Antibody variants against a HicA family toxin

The target was a type II toxin-antitoxin system HicA family toxin from Bacillota.

Target sequence: MTTDPMEKDVLEGILERKGFTHLNVRKHGNHLVIYSVEDDEKVNRARLTKVTAQYYQLGMADHRGKWESTPFRGTMDEMVTLLTNDFAFALAPW

Starting antibody Fv, numbered sequentially along each chain: VH: QVQLVQSGAEVKKPGASVKVSCKAFGYTFTEYGIHWVRQAPGQGLEWVGWIISLDGYTNYAQKFQGRVTMTRDTSISTAYMELSRLRSDDTAVYYCARLTDVYGSLAIWGQGTMVTVSS VL: DIQMTQSPSSVSASVGDRVTIACRASESVGKALNWYQQRPGKAPQLLIYAASRLQSGVPSRFSGSGSGTDFTLTINSLQPEDFATYYCQQQYGLTLTFGGGTKLEIK

Structure prediction before any mutation:
Amino acid sequence: MTTDPMEKDVLEGILERKGFTHLNVRKHGNHLVIYSVEDDEKVNRARLTKVTAQYYQLGMADHRGKWESTPFRGTMDEMVTLLTNDFAFALAPW
Amino acid sequence: QVQLVQSGAEVKKPGASVKVSCKAFGYTFTEYGIHWVRQAPGQGLEWVGWIISLDGYTNYAQKFQGRVTMTRDTSISTAYMELSRLRSDDTAVYYCARLTDVYGSLAIWGQGTMVTVSS
Amino acid sequence: DIQMTQSPSSVSASVGDRVTIACRASESVGKALNWYQQRPGKAPQLLIYAASRLQSGVPSRFSGSGSGTDFTLTINSLQPEDFATYYCQQQYGLTLTFGGGTKLEIK
């Protein structure tokens, strides 16, 4: 199932409201990829992978930029809350 | 104010189990997980594991796999850690702690619960 | 699991000294490295987060630096209240690890 074009904007809005203004979102197939720009390079931080119309799976990038899936699935709000509250280390500005 | 309050000290015999509680105040309990960290007398900090308060998912340090169980009761904003088959080297202060908004740091700690395992 | 190695295990210093404590991760943790101060009989308290950012209320004589695998905590102009044990800690992924600690003692 592919992501809706508006889902990128919704996710960016949530991150901005939570104070993560250094983060950007891009659509890549069924993924919404959260990244920052460090020294003019894009650095992937996390992603939401669409599982159903309303549910996503959380993934995190390792130190080499490789994706590691997590066991966590839920709505966009639930996954962003988990990411910003329990996995905020993945989002820190460099 | 955000606060974690733990149950009182325990004295146990080898082979028994202990269950320590951690009650949360001042925030929405389901929005943050609870970590458990222990410290044996004169020793360093040792992470035991973590429970995600929202859905109850747990992740334990390899050393404690099979002996530790972490649970929570969201209706009373309380997390629990149970350690079974106790031995003398499990004697430690057990802390619960919560992450803060500041990037994966354990900034909010309970007061600690002393668990003494002796014959 | 990522191993955290702290050095030295203890240090004796005088008020006014500059002290540097090192922490090395067995694999890169980016900037996901925190420092804690623990006074005897008390729970640890957050000092530095994200490798270099001071927690609110922490005096500016404390500083942190590093990224990847090598990190340092520096205390400039040591004060009497700084005699404590210091721990580094990482959370990269689903597990958390602490360094072995550095005990800072008055000379």

All structures and changes in binding were computed from modelled interfaces, not measured.

The first variant carried L:Q91I in CDR-L3 and came out behind the starting baseline in the prediction. (L: and H: mark the light and heavy chains; target residues have no prefix.) The glutamine had rested against F89. The isoleucine could not be placed reliably, so the contacts left the loss unexplained.

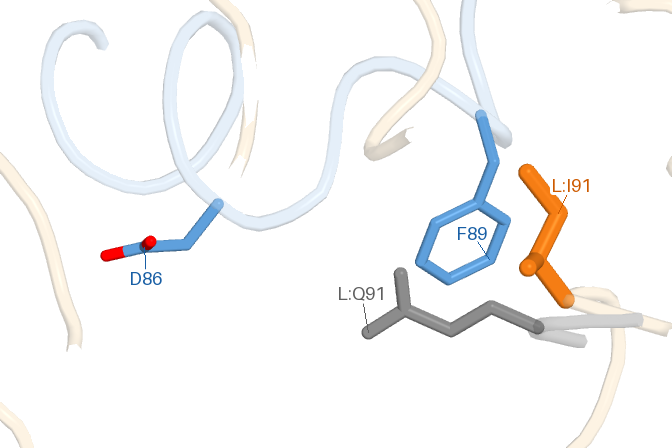
L:Q91I is overlaid on the starting pose near D86 and F89, with the old side chain gray, the new one orange and target residues blue. Dashes in these pictures mark polar contacts in a single prediction; the text counts only contacts that most of the models share.

Pairing H:Y103F with L:G93A was predicted to destabilize the complex severely. In CDR-H3, H:Y103 had lain against F20, A88, L91, A92 and P93, while L:G93 had grazed F87 and F89. The variant's pose was uncertain. Either losing the tyrosine hydroxyl or adding a methyl group to CDR-L3 could have been responsible.

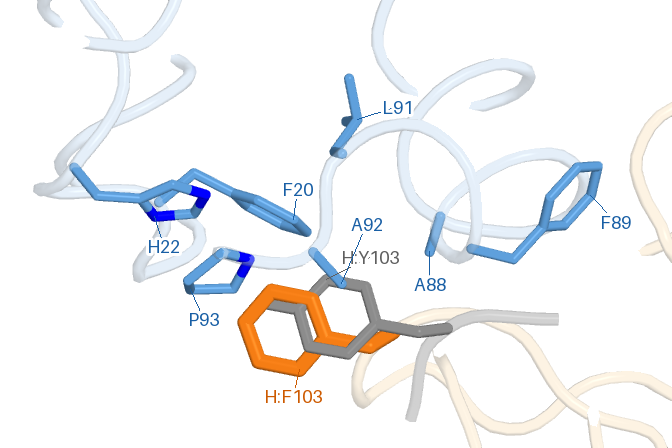
H:Y103F is shown with target residues including F20, A88, A92 and P93.

With H:D55F and H:D101G, computed binding went up, and this variant became the baseline. In CDR-H2, H:D55 had only brushed F72, whereas phenylalanine settled against the helix residues E78 and M79. In CDR-H3, H:D101 had lacked a stable contact, and glycine lightly touched T84, N85 and A88. Elsewhere, H:W50 lost its packing against D86, as did L:K31 against W94. The ring plausibly buried nonpolar surface where a carboxylate would have been repelled by E78, although this variant alone could not divide the credit.

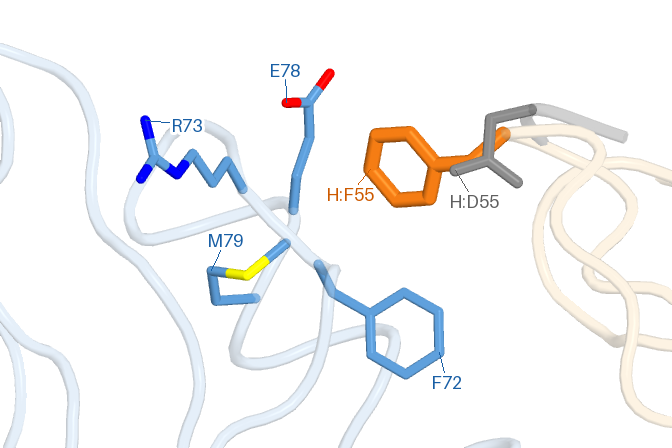
H:D55F is shown with F72, R73, E78 and M79.

H:F55N was expected to hurt binding and was not kept. Asparagine lay against F72 instead of E78 and M79, and the antibody shifted. H:W50 met D86, H:L99 met F89 and H:V102 met F20, but H:L54 left E78 and L:Y92 lost its hydrogen bond to the backbone of target residue H63. A small polar amide apparently could not replace the ring on the helix.

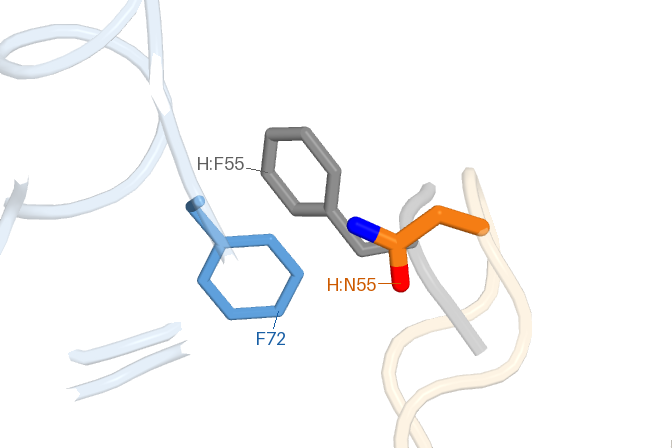
H:F55N is shown beside F72, with the previous binder overlaid on the new pose.

A variant combining H:G101Q and H:Y103H fell far behind the baseline in the prediction. Glutamine, like the glycine before it, made only glancing contacts, now with K18, T84 and N85. Histidine gave up the tyrosine's hold on A92 and P93 and merely skimmed A88 and F89, while H:L54 lost E78. The smaller, more polar ring may have covered the target loop poorly, but the glutamine could have shared the blame.

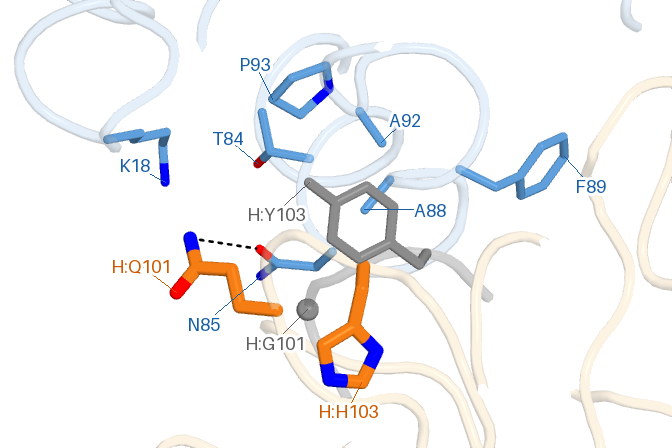
H:Y103H and H:G101Q are shown with target residues including K18, N85, A92 and P93.

H:F55Y lowered computed binding, so phenylalanine stayed. Tyrosine sat against F72 and L82 rather than E78 and M79, and the pose moved. H:H35, H:W50 and H:L99 gathered on F89, while H:L54 parted from E78, H:L99 from D86 and H:Y103 from A92. An aromatic ring was evidently not enough; the added hydroxyl may have been hard to accommodate where phenylalanine had fitted.

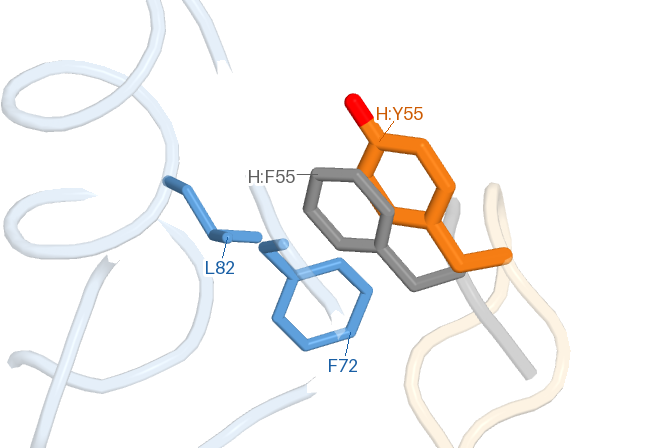
H:F55Y is shown with F72 and L82, with the previous binder overlaid on the new pose.

The CDR-H1 mutation H:G33Y was expected to hurt greatly and was set aside. The glycine backbone had formed a hydrogen bond to D86. Such a close approach may leave no room for a bulky ring, though the variant gave no dependable pose to confirm this.

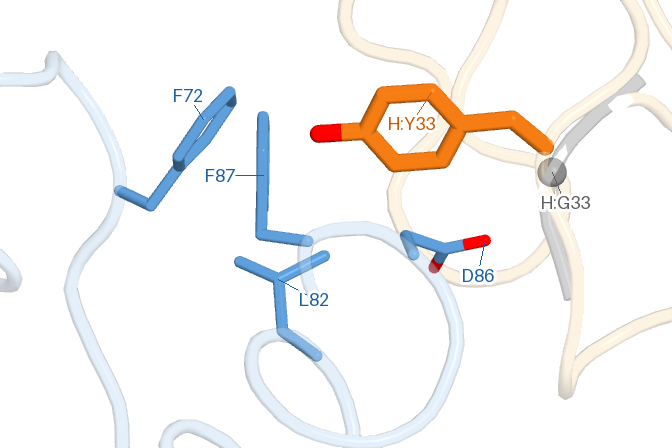
H:G33Y is shown with F72, L82, D86 and F87.

Restoring aspartate through H:F55D was predicted to destabilize the complex. Packing against E78 and M79 gave way to a faint touch on F72, and new contacts of H:W50 with D86 and L:R53 with P93 did not compensate. Because H:G101 remained in place, this comparison isolated a benefit of the phenylalanine, which stayed in the baseline.

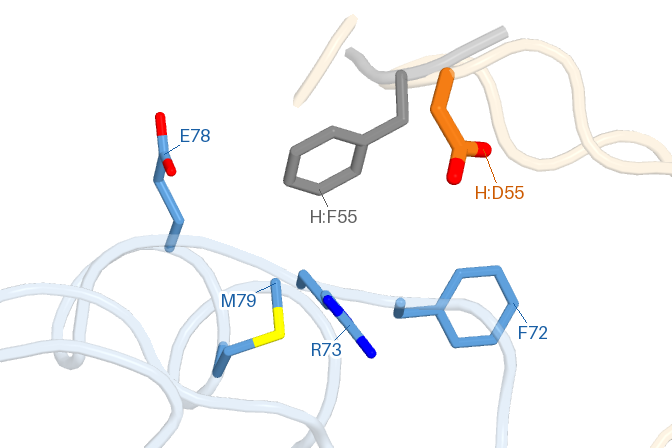
H:F55D is shown with F72, R73, E78 and M79.

When H:T100Y was joined with H:Y103E, computed binding went down, and neither was retained. H:T100 had grazed N85, but its replacement found no lasting partner. Glutamate at H:103 lost A92 and P93 and scarcely reached A88. A charged group seemed a poor match for those nonpolar residues, although the two mutations were not tested separately.

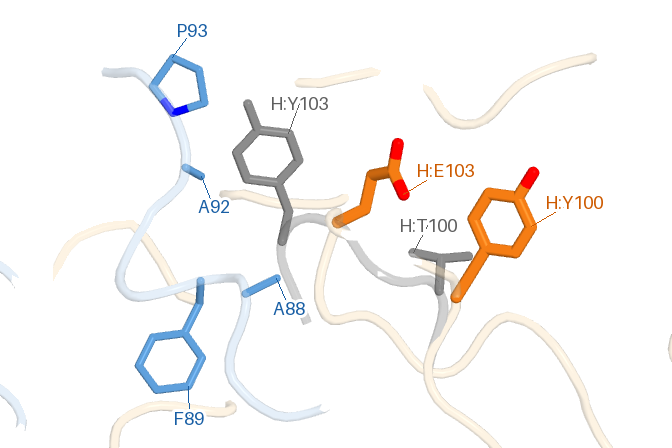
H:Y103E and H:T100Y are shown with A88, F89, A92 and P93.

The CDR-L3 mutation L:L94F came out ahead in the prediction and entered the baseline. Leucine had rested on F87; phenylalanine kept that contact and extended to F89 and the strand residue M60. L:K31 regained W94, while L:Y92 lost its hydrogen bond to the backbone of target residue H63. The larger ring probably filled this hydrophobic patch more completely, since methionine and phenylalanine both make good partners for an aromatic face.

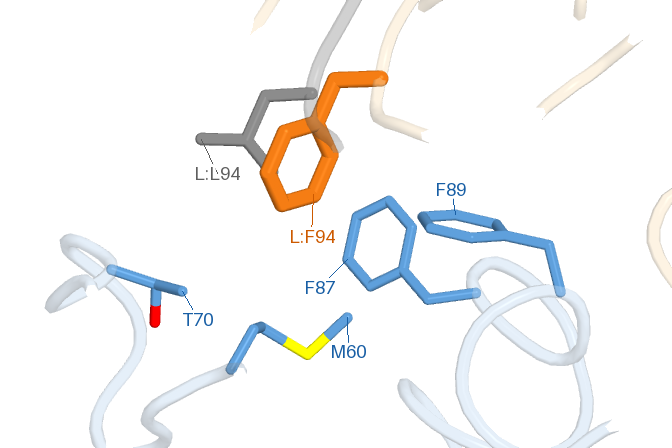
L:L94F is shown with M60, T70, F87 and F89.

H:E31D left computed binding essentially unchanged, and the baseline kept glutamate. Both versions of this CDR-H1 residue leaned on T81 and made a backbone hydrogen bond to N85. Shortening the side chain presumably mattered little because the charge and the main-chain bond were preserved.

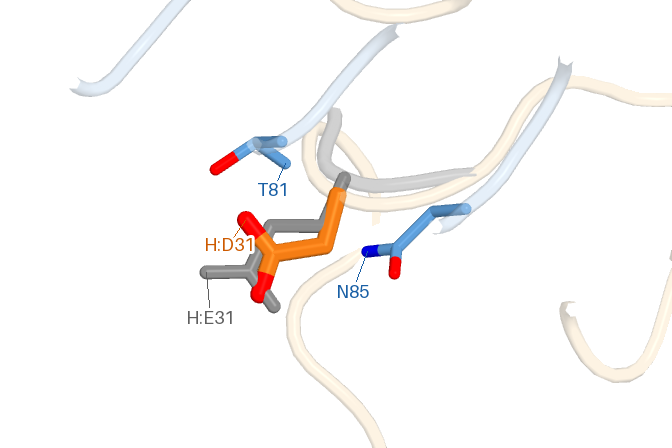
H:E31D is shown with T81 and N85.

H:T100N came out about level in the prediction and was not adopted. Neither the threonine in this baseline nor the asparagine held a persistent contact with the target, consistent with a neutral exchange of small polar groups.

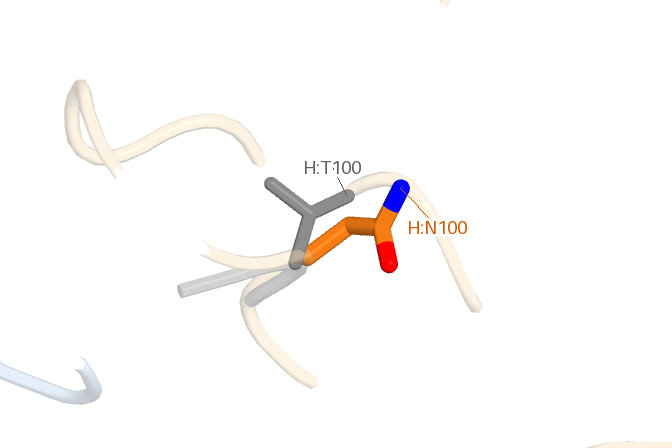
H:T100N is shown with no target residue near enough to draw.

Together, H:Y103H and L:R53N were expected to hurt, leaving the baseline as it was. The tyrosine had covered A92 and P93, and L:R53 in CDR-L2 had brushed P93. Neither replacement kept a steady contact. Weaker coverage of that loop was a likely cause, with the share of each mutation unresolved.

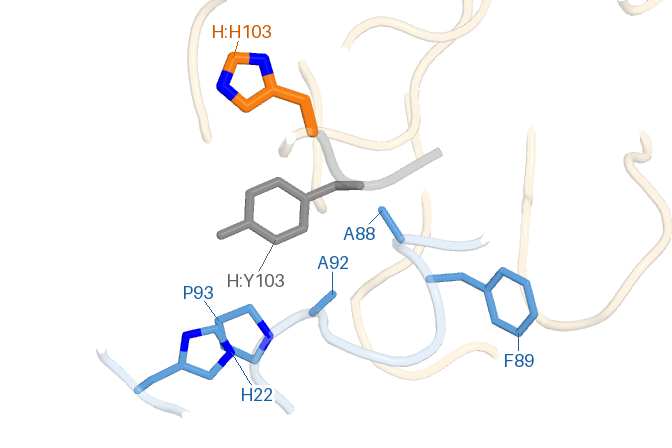
H:Y103H is shown with target residues H22, A88, F89, A92 and P93.

L:G30K, in CDR-L1, was predicted to stabilize the complex and was carried forward. Glycine had made no stable contact, and lysine only grazed W94. However, H:Y103 and L:A32 now packed against W94, and H:V102 against F20. The benefit may therefore have been indirect, through better seating of neighbouring loops, since the lysine's own contact explained little.

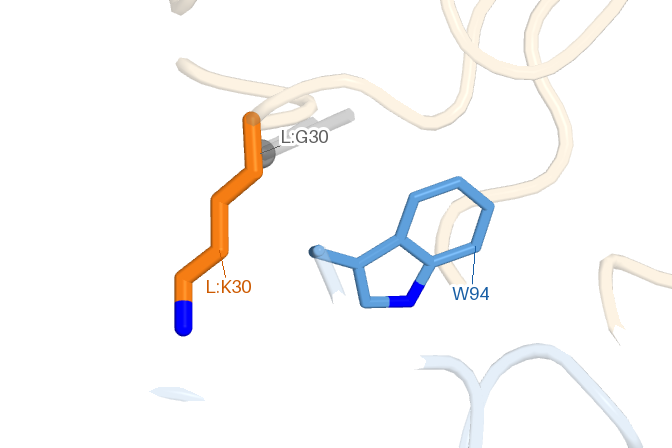
L:G30K is shown beside W94.

With H:Y103M, computed binding dropped, and tyrosine was retained. Methionine preserved the contacts with A92 and W94 but lost P93, and firmer packing of L:K30 on W94 did not make up the difference. Aromatic rings often stack well on proline, an interaction that a flexible methionine probably could not reproduce.

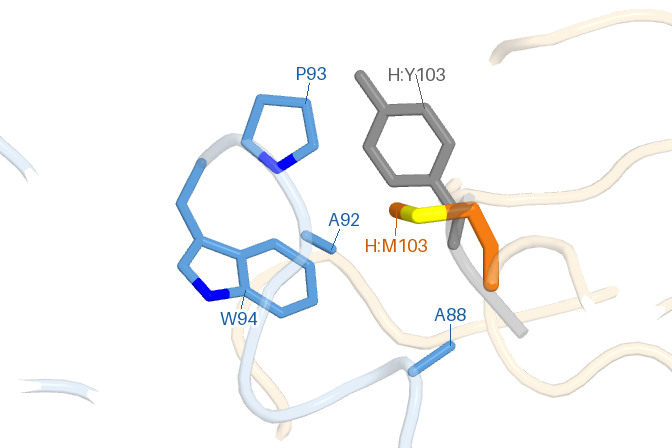
H:Y103M is shown with A88, A92, P93 and W94.

The best design overall carried H:D55F, H:D101G, L:L94F and L:G30K. It came out far ahead of the start in the prediction, with a confidently modelled interface.

Final sequence: VH: QVQLVQSGAEVKKPGASVKVSCKAFGYTFTEYGIHWVRQAPGQGLEWVGWIISLFGYTNYAQKFQGRVTMTRDTSISTAYMELSRLRSDDTAVYYCARLTGVYGSLAIWGQGTMVTVSS VL: DIQMTQSPSSVSASVGDRVTIACRASESVKKALNWYQQRPGKAPQLLIYAASRLQSGVPSRFSGSGSGTDFTLTINSLQPEDFATYYCQQQYGFTLTFGGGTKLEIK

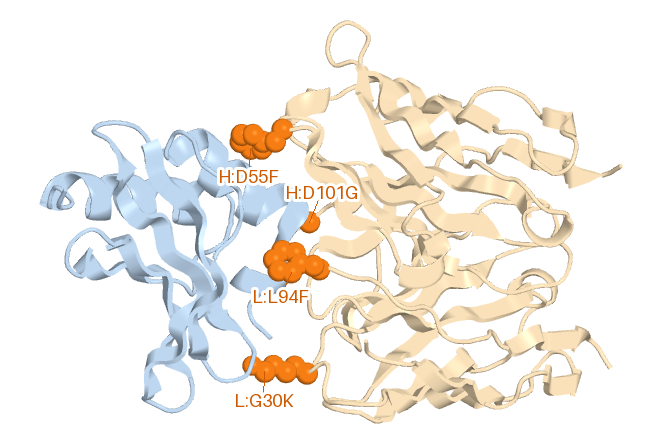
The final complex is shown with the target pale blue, the binder pale orange and side chains that differ from the start as orange spheres.

The predictions favored aromatic side chains on three largely nonpolar patches. Phenylalanine at H:55 finished against F72 and M79, flanked by H:I52, H:L54 and H:Y57. Phenylalanine at L:94 covered M60, F87 and F89, with H:W50 also on F87. Tyrosine at H:103 lay along A92, P93 and W94, and lysine at L:30 was favored beside that loop. The CDR-H1 backbone supplied hydrogen bonds to N85 and D86, with either acidic residue acceptable at H:31 and glycine preferred to tyrosine at H:33. Glycine at H:101 was carried along without a separate test of its value.

The changes to avoid, as modelled, were aspartate, asparagine or tyrosine at H:55, a bulky ring at H:33 and isoleucine at L:91. Every variant that replaced H:Y103 also lost predicted binding, although only methionine was tested alone.